Recognition of an ArsR family transcriptional regulator by a nanobody

The target was an ArsR family transcriptional regulator from Bilophila, or possibly one domain of it: MFGMKPPLRLAIAALLLDGTPRTAQAVFEALAPDYPGERQLSPATVEAHLSALKAVGIVRAEDEAVDAFGSLILSFALTGYGRKKVEAAL

The starting binder was a nanobody (VHH): QVQLQESGGGLVQPGGSLRLSCAASGFTFNLRFMYWVRQAPEKGLEWVSTINPGEGSTYYKDSVKGRFTVSRDNAKNTLYLQMNSLKPEDAAQYYCAALPGPSSPGTVYRGQGTQVTVSS

Predicted complex (target, then binder):
């Protein structure tokens, strides 16, 4: 999982190590200054990475909300399994 | 080629302080997330701290908040960890780590580590 490319997925997961649940937008905003010109870094690709991490049990959806336009907004946090996997990859 | 070298470990009494350094070369240091991780004997790696690129935000494992401070000197390509109020449970081999980037794809980079021992 984390030995694979792209390294962006590990950076996304590592941002969650402090225990703060984050939305895909919040993760994108935190990473964007540090990956200038990275075409693969967008809110949509961050959401796709988080969904992939959720599918394999690294993260879970912590909160759900609906914005004023009816769109679903999820916050993500590491699972206990996920934290161990991320730490081992560092 | 990427190199990370930790230093500054040693023997200290409980309540004491140490400052760890991590000298970096072979990559654009100021553009990388940098991490401190540690490993006690017969235990797995444990995340300690993250510092974002530039003069970016810092993040800490709960048990070290208020005692440890991560910082970076981007002009000297050096990462630091100031450790105050050290406890026996902080004793470990400490490593700095960097994620690969566009100019250095591949694997996570980690140094050989520096030993921190806390004993009365």
């Amino acid at each position: 999982m984390f030995g694979m490319k792209p390294p962006l997925r590990l950076a996304i997961a590592a941002l969650l190590l402090d225990g703060t649940p984050r939305t895909a937008q919040a993760v994108f905003e935190a990473l964007a200054p540090d990956y200038p010109g990275e075409r693969q870094l967008s809110p949509a690709t961050v959401e796709a990475h988080l969904s992939a991490l959720k599918a394999v049990g690294i993260v879970r959806a912590e909160d759900e909300a609906v914005d004023a336009f009816g769109s679903l907004i999820l916050s993500f946090a590491l699972t206990g399994y996920g934290r161990k996997k991320v730490e081992a990859a560092l | 080629q990427v190199q990370l070298q930790e230093s500054g470990g040693g023997l200290v009494q409980p309540g004491g302080s140490l400052r760890l350094s991590c000298a970096a070369s072979g990559f654009t240091f100021n553009l990388r997330f940098m991490y401190w991780v540690r490993q006690a004997p017969e235990k797995g790696l444990e995340w300690v701290s993250t510092i974002n690129p530039g003069e970016g935000s810092t993040y800490y494992k709960d048990s070290v908040k208020g005692r440890f401070t991560v910082s970076r000197d981007n002009a000297k390509n050096t990462l630091y960890l100031q450790m105050n109020s050290l406890k026996p449970e902080d004793a470990a081999q400490y490593y700095c780590a960097a994620l690969p980037g566009p100019s250095s794809p591949g694997t996570v980079y980690r140094g050989q580590g520096t030993q921190v021992t806390v004993s009365s």

Residues are numbered sequentially along each chain, without an antibody numbering scheme. All structures and binding changes described here were computed, and none was checked by experiment.

The site was largely helical and nonpolar. Leu99 and Pro100 of the binder's third complementarity-determining loop, CDR3, covered target Pro7, Leu10 and Ala11. In CDR1, Phe33 met target Leu31, Asp34 and Tyr35, while the binder's own Tyr35 met target Ala14 and Leu90. In CDR2, Pro53 lay against target Asp34 and Tyr59 against target Asp18. Framework Trp47 spanned target Leu17, Asp18 and Glu87, and binder Val37, Val108 and Arg110 gathered around target Leu90. Each trial was built on and compared with the current lead, initially this design.

Trial 1 changed binder Leu99 to Trp, and the variant was predicted to bind more weakly. Leucine had rested against target Leu10 and Ala11, whereas the variant could not be placed reliably. The indole may have been too large for this helical surface.

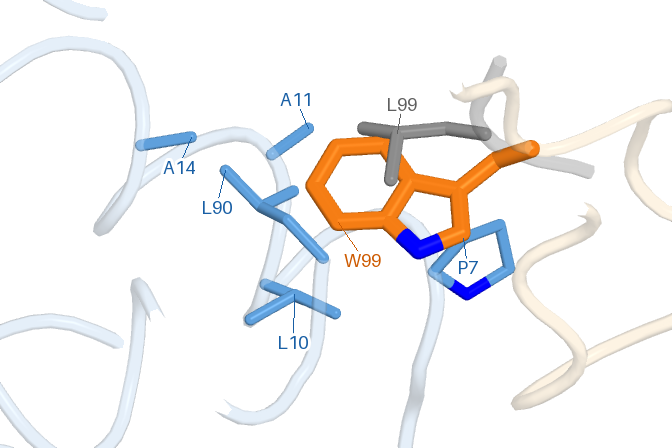
Leu99 to Trp is shown near target Pro7, Leu10, Ala11 and Leu90, with the old side chain gray, the new one orange and target residues blue. These views use one predicted model apiece and draw its polar contacts as dashes; the text goes by what most predictions agree on, which may be fewer bonds.

In trial 2, binder Tyr59 to Glu made the modelled interface deteriorate. The tyrosine had touched target Asp18, and no dependable arrangement emerged for the mutant. Losing the ring and bringing a negative charge near an aspartate were both plausible costs.

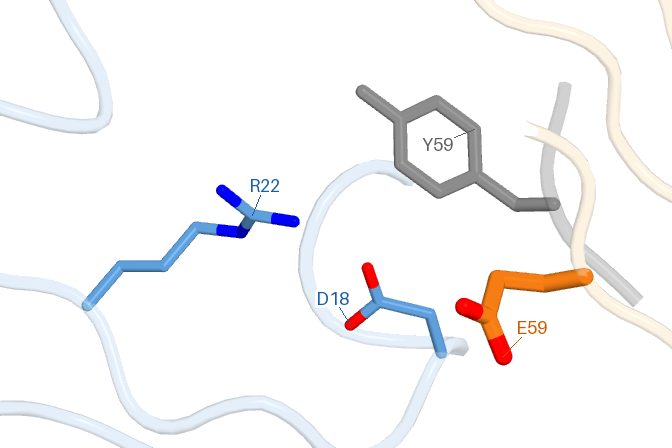
Tyr59 to Glu is shown beside target Asp18 and Arg22.

Trial 3 combined binder Pro53 to Ala with Leu99 to His, and predicted binding weakened. The original residues had met target Asp34 and the Leu10 and Ala11 patch, respectively. The new complex was uncertain, and neither mutation could be blamed separately.

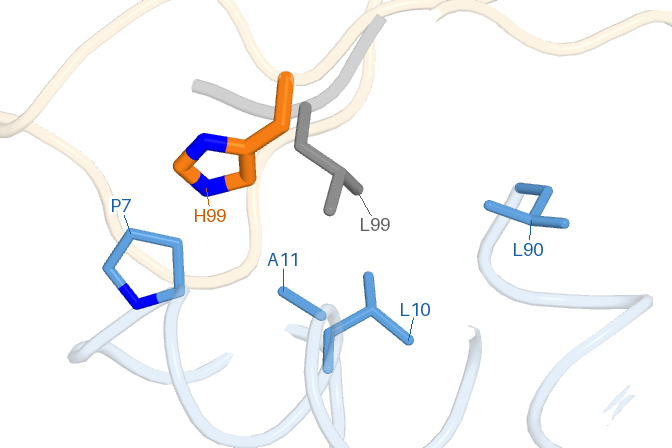
Leu99 to His is overlaid on the earlier pose, near target Pro7, Leu10, Ala11 and Leu90.

With binder Leu99 to Lys, trial 4 was predicted to bind more weakly. No trustworthy pose was obtained, but placing a charge where leucine had covered target Leu10 and Ala11 would probably sacrifice hydration for little return.

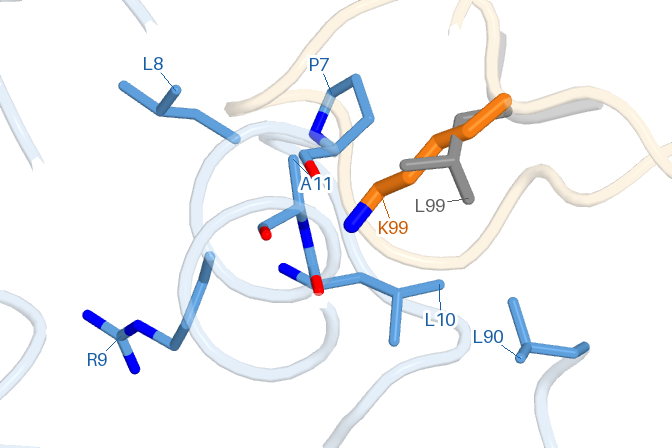
Leu99 to Lys is overlaid on the earlier pose, near target Pro7 through Ala11 and Leu90.

Trial 5 paired binder Tyr59 to Thr with Leu99 to His, and the modelled interface deteriorated. Threonine offered less surface toward target Asp18, and histidine was more polar than the leucine that had faced target Leu10 and Ala11. Either could have mattered, since the variant's placement remained unresolved.

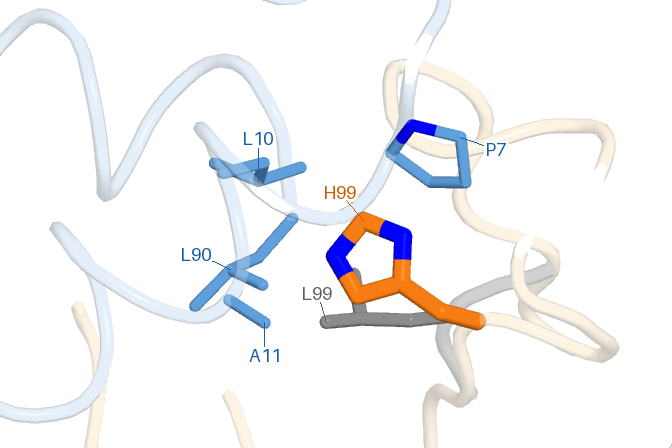
Leu99 to His is superimposed on the earlier pose, with target Pro7, Leu10, Ala11 and Leu90.

Trial 6 changed binder Tyr59 to Phe, and the variant was predicted to bind more tightly. Without its hydroxyl, the ring exchanged contact with target Asp18 for contact with target Leu15, plausibly a better partner for a wholly nonpolar side chain. This variant became the current lead.

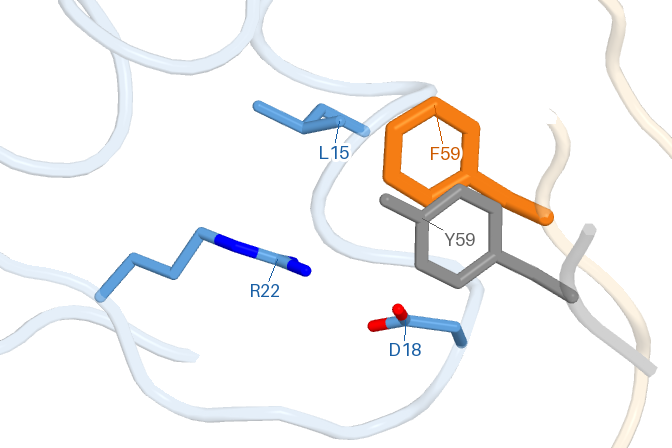
Tyr59 to Phe is shown with target Leu15, Asp18 and Arg22.

In trial 7, binder Leu99 to Pro greatly weakened predicted binding. Leucine's fit against target Leu10 and Ala11 gave way to an ill-defined complex. Proline has less reach and restricts the backbone, so it may have both uncovered the patch and distorted CDR3.

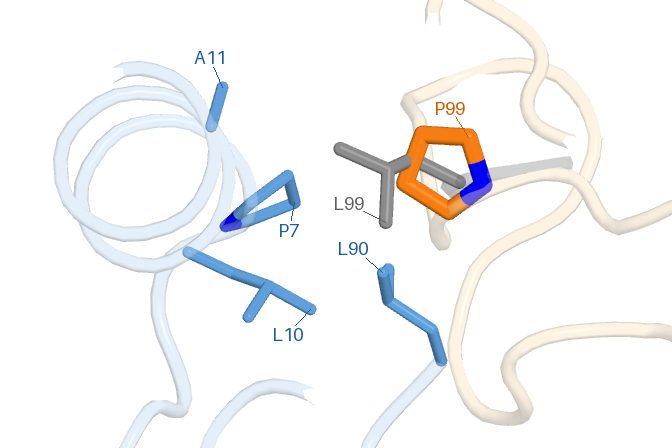
Leu99 to Pro is overlaid on the earlier pose, beside target Pro7, Leu10, Ala11 and Leu90.

Trial 8 introduced binder Gly54 to Ser, and the modelled interface improved. Glycine had made no persistent contact, whereas serine formed hydrogen bonds to target Asp34, including through the backbone. A small hydrogen-bond donor appeared well suited to this acidic residue. The current lead now carried Ser54 and Phe59.

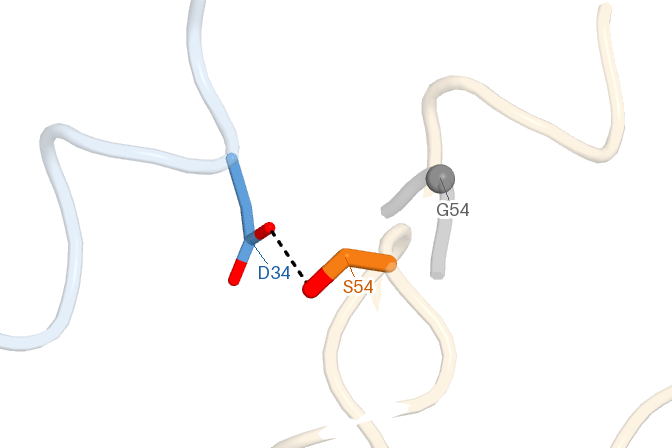
Gly54 to Ser is shown beside target Asp34.

Binder Phe33 to Leu and Ser54 to Asn came together in trial 9, which was predicted to bind much more weakly. Phenylalanine had spanned target Leu31, Asp34 and Tyr35, and serine had hydrogen-bonded to that same aspartate. The variant had no reliable placement. Reduced aromatic surface, altered donor geometry or both could have been responsible.

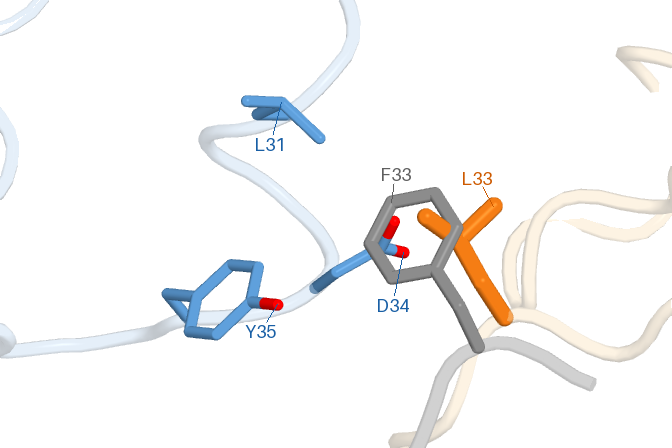
Phe33 to Leu is shown with target Leu31, Asp34 and Tyr35.

Trial 10 joined binder Leu99 to Phe with Pro102 to Val, and the modelled interface deteriorated sharply. Leucine had contacted target Leu10 and Ala11, and proline had leaned on target loop residues Tyr35 and Glu38. The new contacts could not be established, although added bulk and a looser CDR3 backbone were possible causes.

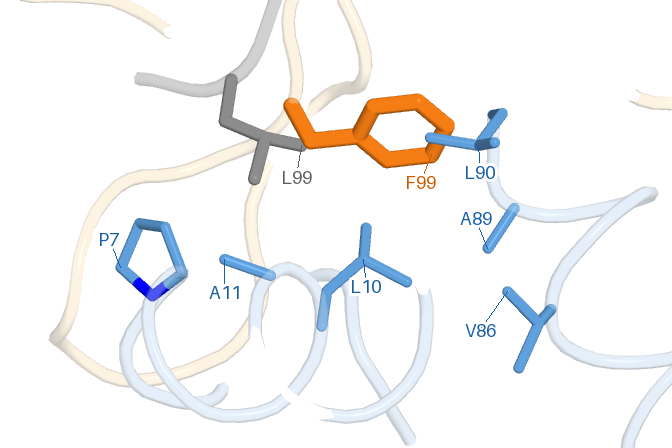
Leu99 to Phe is overlaid on the earlier pose, among target Pro7, Leu10, Ala11, Val86, Ala89 and Leu90.

In trial 11, binder Gly106 to Tyr gave weaker predicted binding. Glycine had only grazed target Gly3 and Met4. Tyrosine settled against target Pro7, and binder Glu55 gained contact with target Pro33. These gains did not explain the outcome, though the loop may have accommodated a large ring poorly.

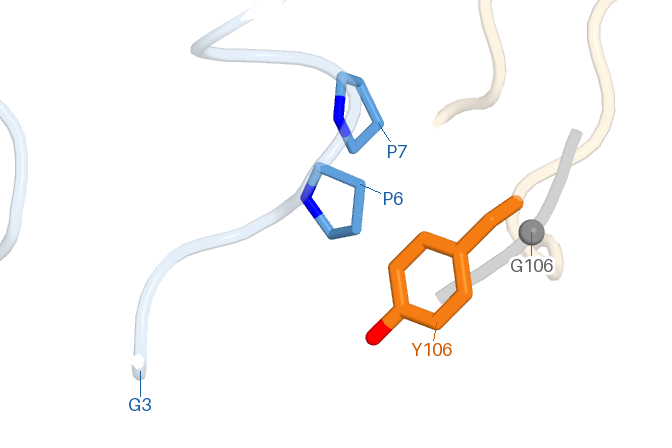
Gly106 to Tyr is shown near target Gly3, Pro6 and Pro7.

Trial 12 combined binder Pro53 to Ser with Phe59 to Tyr, and the variant was predicted to bind more tightly. Proline had simply rested against target Asp34. Serine kept that contact and added hydrogen bonding, including through the backbone, while binder Asn52 and Ser54 lost their hydrogen bonds to the aspartate. The restored Tyr59 touched both Leu15 and Asp18 of the target.

Serine has a hydroxyl and a backbone NH that proline lacks, so position 53 may have become a better place from which to engage the carboxylate. Neither mutation was tested alone in this background, however, and the gain belonged to the pair. The current lead now carried Ser53, Ser54 and the original Tyr59.

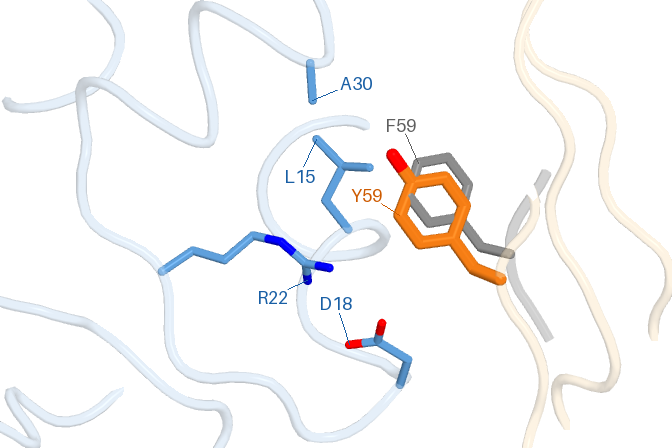
Phe59 to Tyr is shown with target Leu15, Asp18, Arg22 and Ala30.

Trial 13 changed binder Gly106 to Ile and left predicted binding about the same. Neither residue held a steady contact with the target, although binder Pro100 lost its contact with target Pro7. Glycine thus seemed dispensable here, but isoleucine offered no advantage and was not kept.

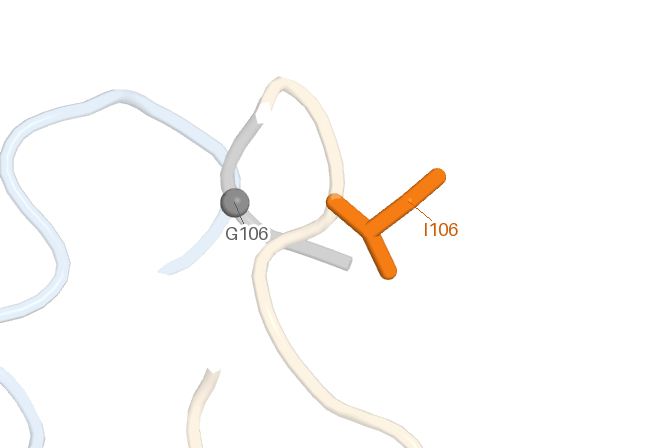
Gly106 to Ile is shown with the old binder overlaid on the new pose and no target residue close enough to draw.

With binder Gly101 to Ser and Gly106 to Tyr in trial 14, the modelled interface deteriorated. Position 101 went from brushing target Pro7 to brushing target Tyr35 as well, and the previously unengaged position 106 reached target Met4 and Lys5. The contacts gave no clear reason for the loss. Tyrosine had also been unfavorable in trial 11, but a cost from serine could not be excluded.

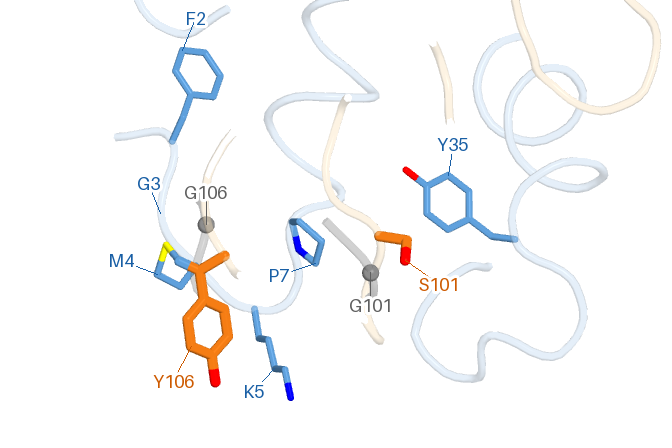
Gly106 to Tyr and Gly101 to Ser are shown near target Met4, Lys5, Pro7 and Tyr35.

In trial 15, binder Ser53 to Thr weakened predicted binding. Serine's hydrogen bonds and close fit with target Asp34 were replaced by a contact with target Pro33. Threonine retains a hydroxyl, so its extra methyl group probably interfered with the orientation needed for hydrogen bonding.

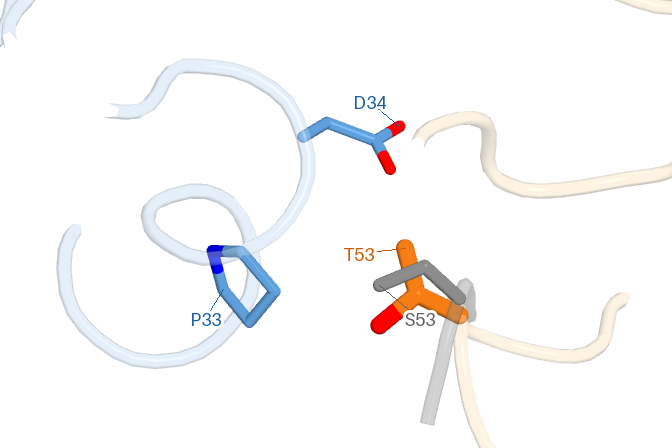
Ser53 to Thr is shown beside target Pro33 and Asp34.

Trial 16 introduced binder Leu31 to His, with little change in predicted binding. Both side chains only skimmed target Asp34 and Pro36, consistent with a peripheral position. Binder Pro102 lost contact with target Glu38 without an evident net cost, and the current lead was retained.

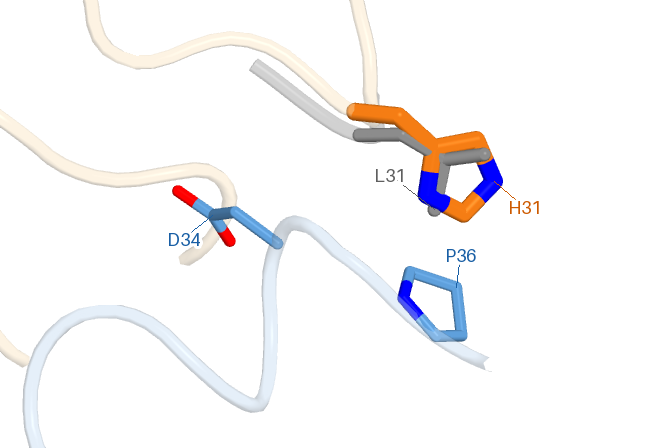
Binder Leu31 to His is shown near target Asp34 and Pro36.

Trial 17 paired binder Pro102 to Lys with Pro105 to Val, and the variant was predicted to bind more weakly. Lysine gave up the proline's contacts with target Tyr35 and Glu38 and merely grazed target Pro7, forming no salt bridge to the glutamate. Position 105 remained at the fringe of target Pro7, while binder Leu45 lost contact with target Ala88. Removing both prolines may also have loosened CDR3.

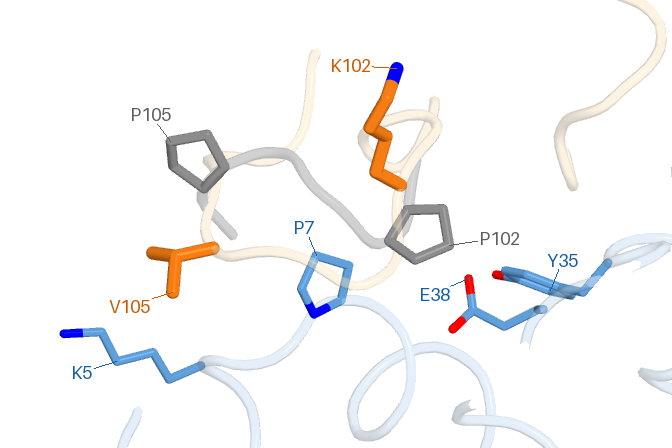
Pro102 to Lys and Pro105 to Val are shown with target Lys5, Pro7, Tyr35 and Glu38.

Trial 18 tested binder Leu99 to Phe alone, and the modelled interface deteriorated greatly. The ring kept leucine's contacts with target Pro7, Leu10 and Ala11 and also reached target Leu90, but neighboring binder Pro100 parted from target Pro7. That loss had been tolerated in trial 13, so a poor fit of the broad, rigid ring seemed the likelier cause.

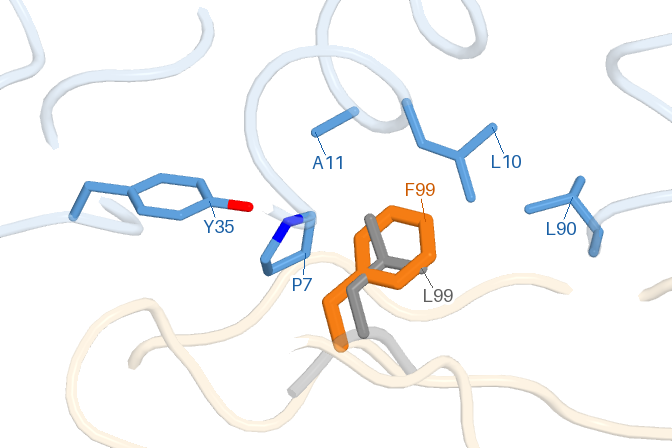
Leu99 to Phe is shown among target Pro7, Leu10, Ala11, Tyr35 and Leu90.

In trial 19, binder Leu99 to Ile left predicted binding essentially unchanged. Isoleucine preserved the contacts with target Pro7, Leu10 and Ala11 and added target Leu90, just as phenylalanine had. Their different outcomes suggested that size and shape mattered more than which neighbors were touched. The current lead kept leucine.

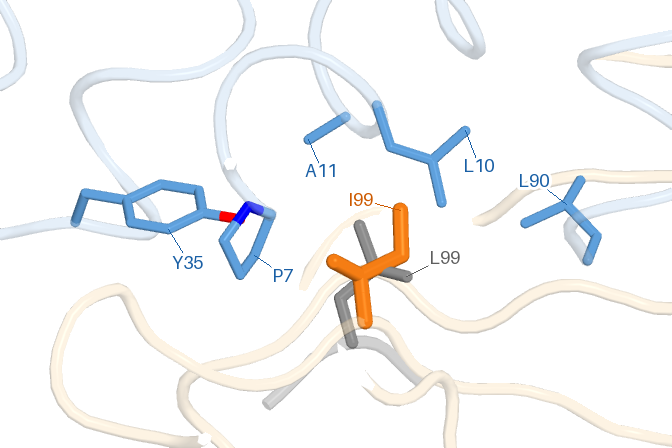
Leu99 to Ile is shown among target Pro7, Leu10, Ala11, Tyr35 and Leu90.

The best design overall was the one from trial 12: QVQLQESGGGLVQPGGSLRLSCAASGFTFNLRFMYWVRQAPEKGLEWVSTINSSEGSTYYKDSVKGRFTVSRDNAKNTLYLQMNSLKPEDAAQYYCAALPGPSSPGTVYRGQGTQVTVSS

It differed from the start only by Pro53 to Ser and Gly54 to Ser, yet it was predicted to bind far more tightly, with a confidently modelled interface.

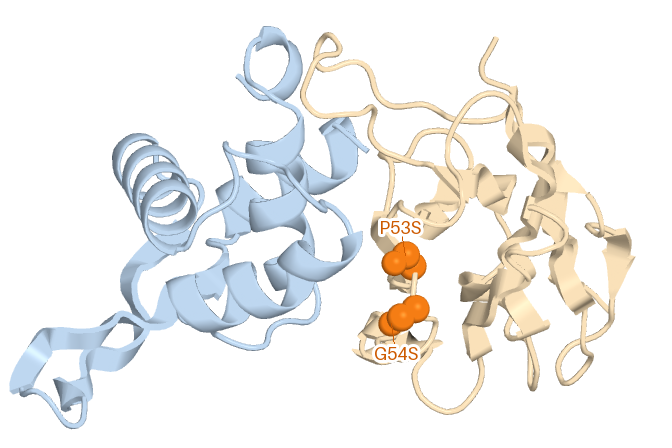
The whole final complex is shown with the target pale blue, the binder pale orange and the side chains changed from the start, Ser53 and Ser54, as orange spheres.

Against this target, the predictions favored a binder with small hydrogen-bond donors in CDR2 facing target Asp34. Ser53 filled that role in the best design, and Ser54 had helped when introduced, although its later contribution was untested. At binder position 99 they favored a medium-sized aliphatic side chain, leucine or isoleucine, against target Pro7, Leu10 and Ala11. At position 59 they favored an aromatic ring near target Leu15 and Asp18, with the choice between Phe and Tyr unsettled once both serines were present.

The rest of the modelled interface was carried by binder Phe33 against target Leu15, Leu31 and Asp34, by binder Pro100 and Pro102, by framework Leu45 and Trp47, and by binder Tyr35, Val37, Val108 and Arg110 around target Leu90. None of these was mutated alone, so the case for keeping them rested mainly on their contacts. The predictions argued against aromatic residues, lysine or proline at binder position 99, glutamate at 59, threonine in place of Ser53, and tyrosine at 106, even where the new side chain touched more of the target.